# Mutations in an antibody Fv directed at a DUF2007 domain-containing protein

Target, a DUF2007 domain-containing protein from Bacteroidota: MTDQSNLVKVFTGTEVTVELLKGKLQEIGITGIVKNEFQSGAVAGFGGGPFSIEYYILESDLKKAEPILSEFSKNN

Starting Fv, with heavy chain (HC) and light chain (LC) each numbered sequentially: VH: QVQLKESGPGLVAPSQSLSITCTVSGFSSDFYLDNWIRQPPGKGLEWLGMILVSGRKAYNSALKSRLSITKDNSKSQVFLKMNSLQTDDTARYYCARFEYTLGAPTLKTYWGQGTLVTVSA VL: DIQMTQTTSSLSASLGDRVTISCRASHDTSGLVNWYQQKPDGTLKLLIYYASNLQSGVPSRFSGSGSGTDYSLTISNLEQEDVATYFCQQFSISQTTFGGGTKLEIK

The two are predicted to dock like this:
């Protein structure tokens, strides 16, 4: 049973990067929701266009997800 | 750094199957996908398909019925199989790793040198 | 499927010139377009990712621009080492398409 009222956003990116994160989280039993928040505007590295795909997971899964979220946020 | 090397049969008869192995060495992040791309002599690049680190796949829709991409993570290998070869499948076949990061939206690509496959009667 | 068209298949220019290579998508790609250089020996290298971001290690005389369906790669101050074929590429999770390539030569 899943309580959808406690969803939190853990990542915003492209379709590919969201899919990569989703796959890693699913390997440890965490499922979530993809939201396609499209924004037009100037490119500022992270903004605009298709870079507005969001991934949400249950708040109760945050602690379990933290190692993956931390590694995924590192720039190598 | 990441290095890729393709190993394939060289010469194949028409109607036979092609098997190519891409061997990956060096350190790579866990956030990547691997592509198969071919280039017929004197022509442009044609994407064949890809496999994400998670195992999810996608294929060129025109070639999908003839293609299979698999991997063996324990050997750091990615495999391409293509059935029912014809002479117009003659090409240099490349594997390429696309690595992604979260911080700045960056992309790094690593390409093998490619292996020539000639399909000749 | 999205098709990528580079209408100019061959381009000849002089050292020091500014050249622009065009790429048109059949549908809006939302800026998910990369540019690649293929040297005469076959070596492939990413130049520009996500339409306008210059890859690390690529000279600043390369730049990319465009949105929607129209994209371009610009090389300012052309040098001999820029002799190559240039490919645009759109990508998504479900499919990827290259343009036909534009061969650049120095006259």

All structures and outcomes described here are unverified predictions from a structural model, not measurements.

Step 1. Predicted affinity for the target after HC E99D is improved. Neither Glu99 nor Asp99, in CDR-H3, makes a steady contact with the target, so the contacts do not explain the gain. The shorter side chain may act indirectly, through the shape of the loop. This variant becomes the running best.

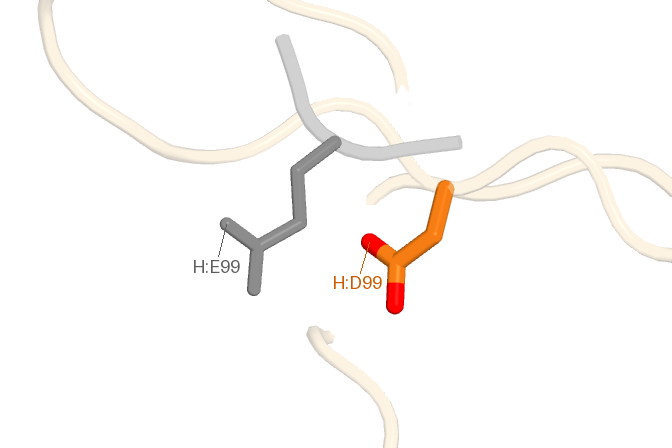
HC E99D, with no target residue near enough to draw; close-ups show the old side chain in gray, the new one in orange and target residues in blue. Dashes in these pictures mark polar contacts in a single prediction; the description keeps to bonds found in a majority of the models.

Step 2. Binding-wise, the HC L52R variant is predicted to be severely impaired. Leu52 in CDR-H2 packs against target Glu19 and Leu20, whereas with arginine the complex cannot be modelled reliably. Although an acidic residue is nearby, a long, charged side chain probably fits this snug site poorly. Leu52 stays.

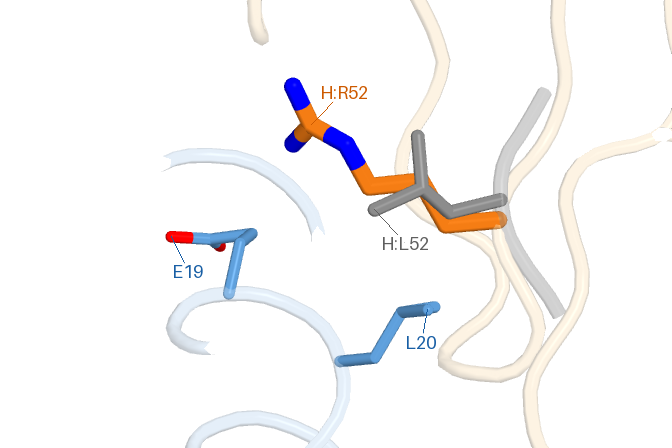
HC L52R beside target Glu19 and Leu20.

Step 3. Introduced into this binder, HC P105Q is a large improvement for predicted binding. Pro105 in CDR-H3 rests on target Phe51. Gln105 keeps that contact, adds packing on target Phe11 and hydrogen bonds to the backbone of target Thr12. Its greater reach and its amide plausibly account for the gain, although the binder also shifts on the target, so the effect may not be purely local. The mutation is carried forward.

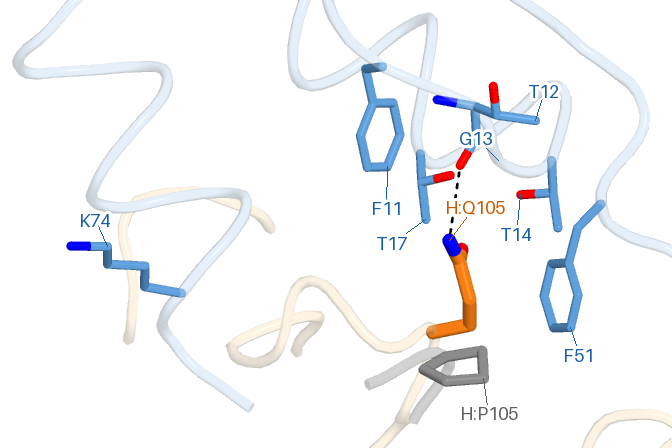
HC P105Q with target Phe11, Thr12, Phe51 and their neighbors.

Step 4. With HC Y100R, the binder is expected to bind the target much less readily. Tyr100 in CDR-H3 lies against target Val16, Thr17 and Leu20, a largely nonpolar helical surface. The arginine variant has no dependable binding arrangement, probably because a flexible, charged side chain cannot replace a flat ring there. The mutation is discarded.

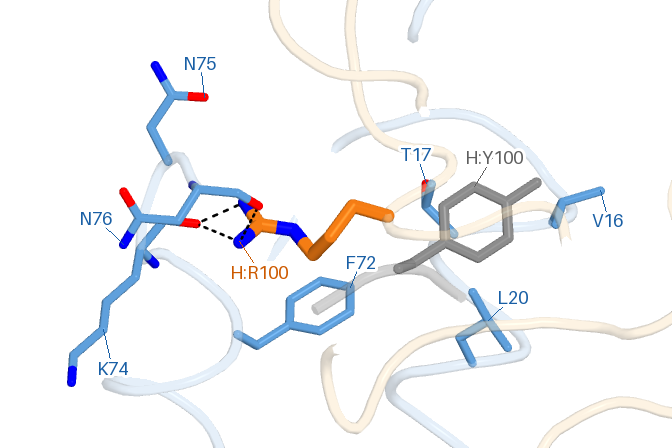
HC Y100R with target residues including Val16, Thr17 and Leu20.

Step 5. For the HC Y100K variant, the computed binding affinity declines sharply. The packing of Tyr100 on target Val16, Thr17 and Leu20 again gives way to an uncertain placement of the binder. Taken with step 4, this suggests that the patch disfavors long, positively charged side chains. Tyr100 is retained.

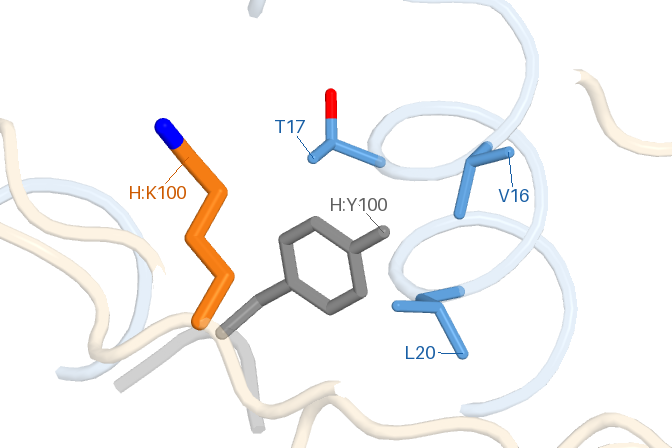
HC Y100K laid onto the earlier design's pose, with target Val16, Thr17 and Leu20.

Step 6. Against the running best, HC L52G + Y100H + L102V likely loses on predicted binding by a wide margin. Gly52 gives up the packing on target Glu19 and Leu20, while His100 keeps the contacts of the tyrosine. In CDR-H3, Leu102 only grazes target Phe72 and Asn75 at this stage, and Val102 packs on Asn75. Packing is also lost elsewhere, by HC Asp30 on target Lys24, HC Arg56 on target Glu19 and LC Ile93 on target Glu15. Removing the side chain at HC 52 is a plausible cause, but the mutations are not separated. None is kept.

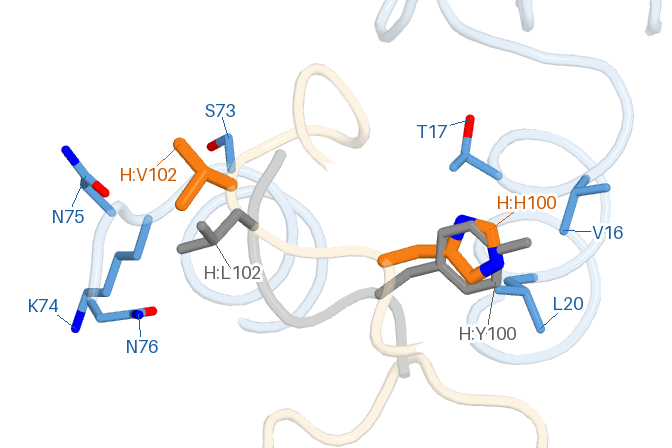
HC L102V and Y100H with target Val16, Thr17, Leu20 and Ser73 to Asn76.

Step 7. Predicted affinity for the target after HC G103S is essentially unchanged. Gly103 in CDR-H3 forms a backbone-to-backbone hydrogen bond with target Phe72, and Ser103 packs on that residue instead. One interaction appears to offset the other, and the running best keeps glycine.

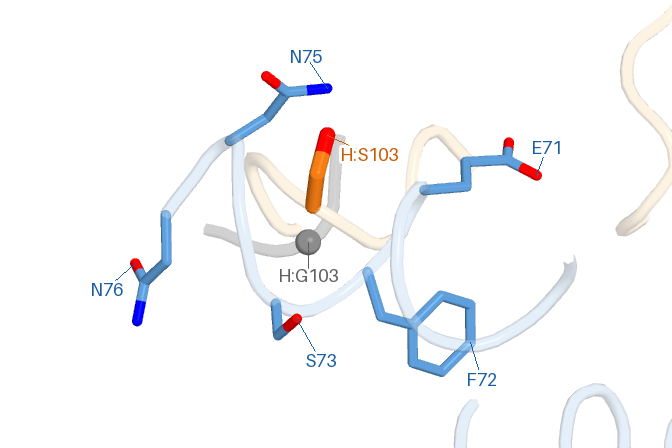
HC G103S near target Glu71, Phe72 and Ser73.

Step 8. Binding-wise, the HC D30P + HC T101D + LC S30R variant is predicted to be improved. HC Asp30 in CDR-H1 packs on and forms a salt bridge with target Lys24, but also lies close to the like charge of target Glu71. Pro30 gives up the bridge, removes that likely repulsion and packs on Glu71. HC 101 in CDR-H3 stays marginal, moving from light contact with target Asn75 and Asn76 to light contact with Phe72 and Ser73.

In CDR-L1, LC Ser30 only brushes the target loop from Gly48 to Pro50, whereas the longer Arg30 packs on Gly48 and hydrogen bonds to the backbone of Gly49. Glycine-rich loops leave their backbone accessible to such donors. The gain cannot be assigned to any one mutation, and all three enter the running best.

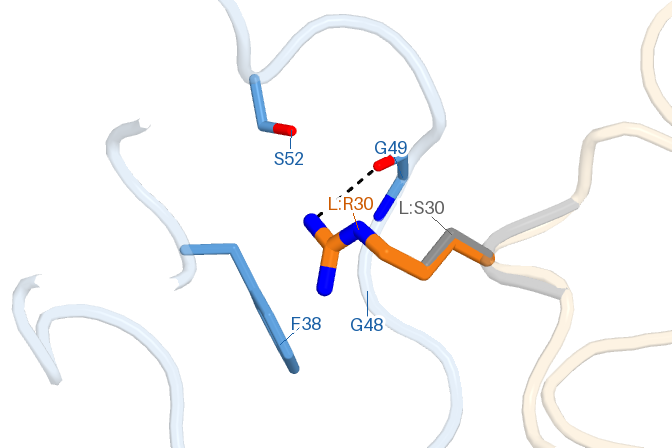
LC S30R with target Phe38, Gly48, Gly49 and Ser52.

Step 9. Introduced into this binder, LC I93V is a major setback for predicted binding. Ile93 and Val93, in CDR-L3, both pack on target Glu15, Val16 and Glu19, so a change of partners does not explain the loss. Valine is one carbon smaller and may fill the space less completely. Ile93 stays.

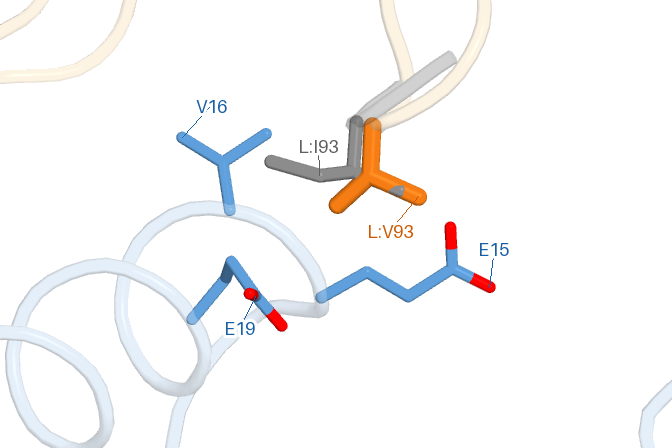
LC I93V against target Glu15, Val16 and Glu19.

Step 10. With LC F91W, the binder is expected to bind the target far less readily. Phe91 in CDR-L3 packs on target Val16, but Trp91 makes only glancing contact with it. The larger ring system probably cannot take up the same position, and the mutation is dropped.

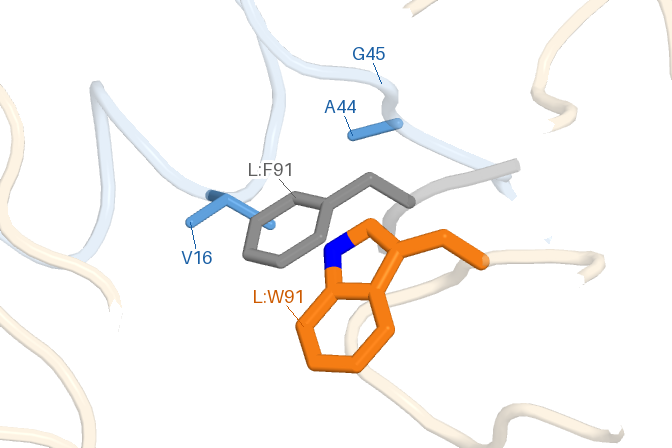
LC F91W with target Val16, Ala44 and Gly45.

Step 11. For the HC L33W variant, the computed binding affinity falls steeply. Leu33 in CDR-H1 lies just within reach of target Val16, and with tryptophan the model finds no reliable arrangement of the complex. A light contact evidently need not mean spare room, and the added bulk may crowd the interface or neighboring binder residues. Leu33 is retained.

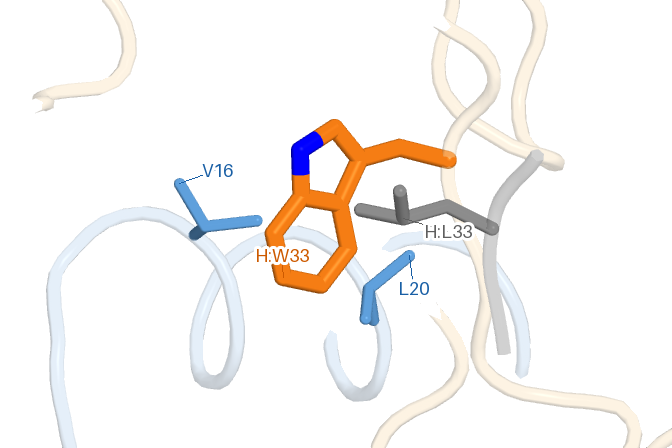
HC L33W near target Val16 and Leu20.

Step 12. Against the running best, HC S29H + R56K + Y100F likely ties on predicted binding. Ser29 in CDR-H1 has no steady target contact, while His29 packs on target Asn75 and Asn76 and hydrogen bonds to the Asn76 backbone. Lys56 in CDR-H2 preserves the packing and salt bridge with target Glu19, and Phe100 still covers target Val16, Thr17 and Leu20. Elsewhere, HC Val53 gains packing on target Lys24, and LC Tyr50 loses it on target Thr14. The ring at HC 100 seems to matter more than its hydroxyl, although opposing effects could be hidden in the combination. The running best is unchanged.

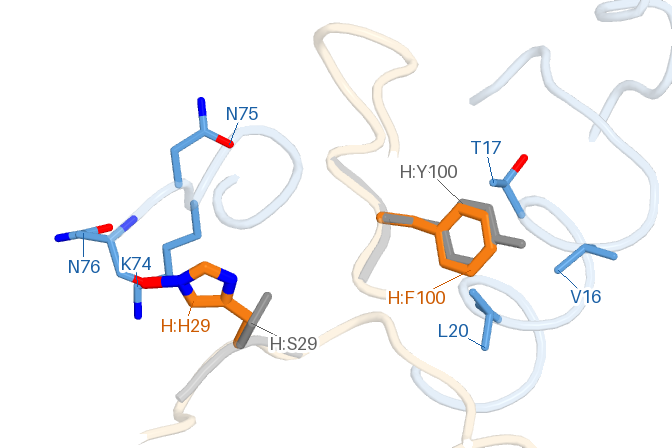
HC Y100F and S29H with target Val16, Thr17, Leu20 and Lys74 to Asn76.

Step 13. Predicted affinity for the target after HC R56K alone is about the same. Like arginine, lysine packs on target Glu19 and forms a salt bridge with it, suggesting that either positive side chain serves. New hydrogen bonds from LC Ile93 and Ser94 to target Glu15 bring no net benefit. Arg56 remains.

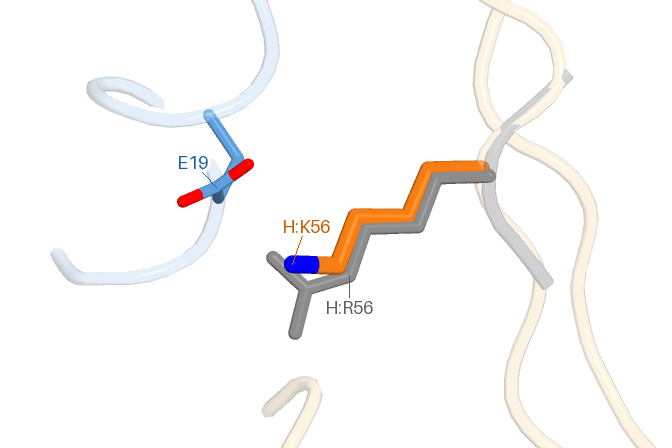
HC R56K beside target Glu19.

Step 14. Binding-wise, the HC S29R + L52I + D101W variant is predicted to be impaired. Unlike Ser29, Arg29 reaches the target, making a salt bridge with Glu71 and a hydrogen bond to its backbone. Trp101 replaces the faint contact of Asp101 with target Phe72 and Ser73 by packing on Asn75 and Asn76. Ile52 keeps target Leu20 but loses Glu19. That loss may outweigh the additions at the rim, consistent with the other substitutions of Leu52, but the cause is not isolated. The set is not carried forward.

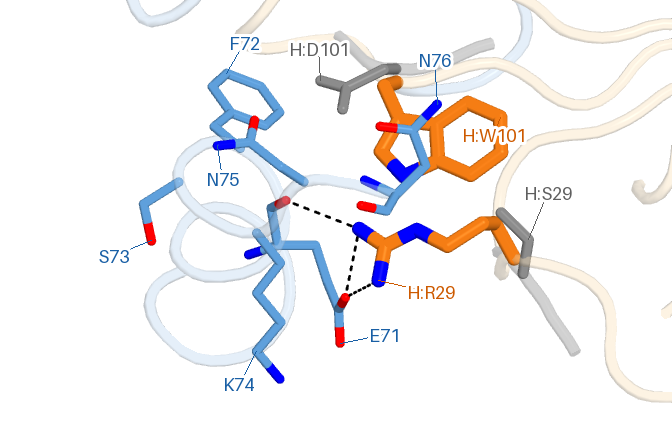
HC D101W and S29R with target Glu71 to Asn76.

Step 15. Introduced into this binder, HC S54V is a neutral change for predicted binding. Ser54 in CDR-H2 packs on target Gly23. Val54 extends this to target Lys24, which HC Val53 now also contacts. The extra packing is probably too peripheral to matter, and serine stays.

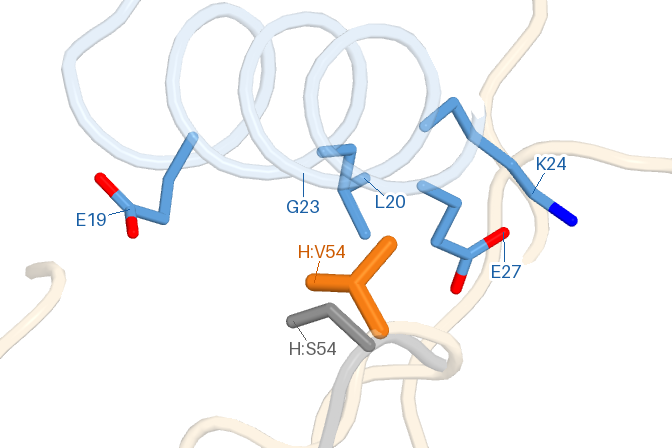
HC S54V near target Gly23, Lys24 and Glu27.

Step 16. With HC L102E, the binder is expected to bind the target much less readily. In the running best, Leu102 now packs on target Phe11, Thr17 and Phe72 and shares a backbone hydrogen bond with Phe72. Glu102 keeps these contacts but places a carboxylate among aromatic rings, where shedding water is probably costly. HC Gln105 also loses its packing on target Phe11 and its hydrogen bond to target Thr12. The mutation is discarded.

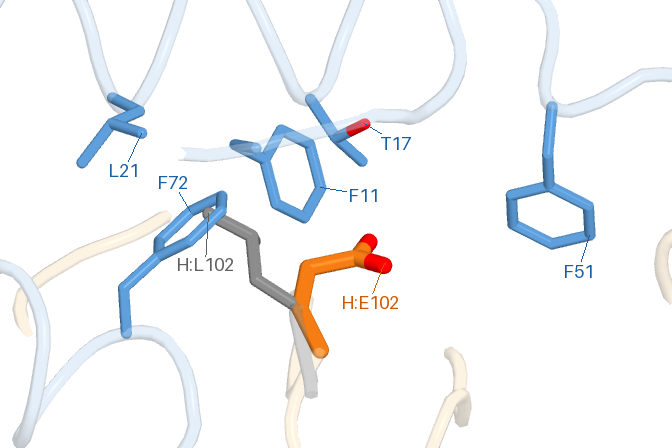
HC L102E among target Phe11, Thr17, Leu21, Phe51 and Phe72.

Step 17. For the HC F31Y variant, the computed binding affinity holds steady. Phe31 in CDR-H1 packs on target Leu20, Leu21, Lys24, Glu71 and Phe72, of which Tyr31 keeps only Leu20 and Lys24. HC Pro30 also loses target Glu71, and HC Gly103 its hydrogen bond to target Phe72. In exchange, HC Leu102 packs on target Leu21, and hydrogen bonds form from HC Asp101 to target Asn75 and from the LC Ile93 backbone to target Glu15. These changes appear to balance, and Phe31 is kept.

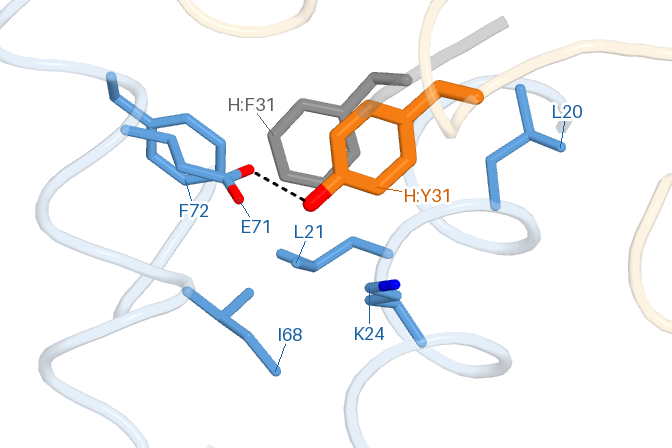
HC F31Y with target Leu20, Leu21, Lys24, Ile68, Glu71 and Phe72.

The best design overall is that of step 8, carrying HC D30P + E99D + T101D + P105Q and LC S30R. It is predicted to bind far better than the starting Fv, with a confidently modelled interface.

Final sequence: VH: QVQLKESGPGLVAPSQSLSITCTVSGFSSPFYLDNWIRQPPGKGLEWLGMILVSGRKAYNSALKSRLSITKDNSKSQVFLKMNSLQTDDTARYYCARFDYDLGAQTLKTYWGQGTLVTVSA VL: DIQMTQTTSSLSASLGDRVTISCRASHDTRGLVNWYQQKPDGTLKLLIYYASNLQSGVPSRFSGSGSGTDYSLTISNLEQEDVATYFCQQFSISQTTFGGGTKLEIK

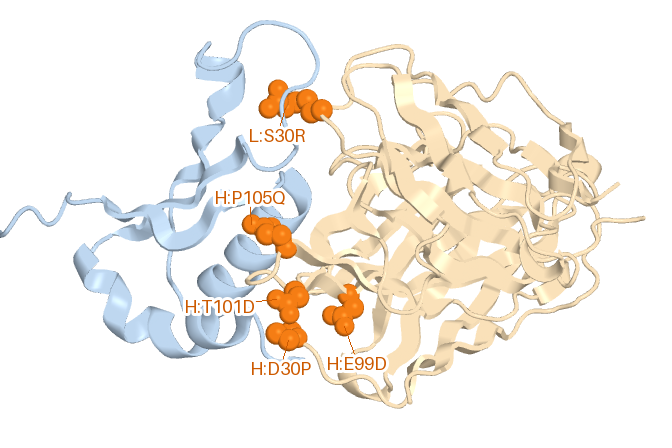
The final complex, with the target in pale blue, the binder in pale orange and side chains that differ from the start as orange spheres.

The predictions favor close, mostly nonpolar packing on the target helix that carries Val16, Thr17 and Leu20. This calls for an aromatic ring at HC 100, leucine at HC 52, phenylalanine at LC 91 and isoleucine at LC 93. Beside them, phenylalanine or tyrosine at HC 31 covers target Leu20 and Lys24, and arginine or lysine at HC 56 pairs with target Glu19.

Around target Phe11, Phe51 and Phe72, the predictions favor hydrophobic leucine at HC 102 and glutamine at HC 105, which both packs and hydrogen bonds to the target backbone. Aspartate is preferred to glutamate at HC 99 despite making no steady contact. HC Pro30, HC Asp101 and LC Arg30 are supported only as a group.

The predictions disfavor charge at the nonpolar sites, namely arginine at HC 52, arginine or lysine at HC 100 and glutamate at HC 102. They also disfavor tryptophan at HC 33 or LC 91 and shortening LC 93 to valine. Added contacts at the rim, as at HC 29 and HC 54, bring no evident predicted gain in the variants tried.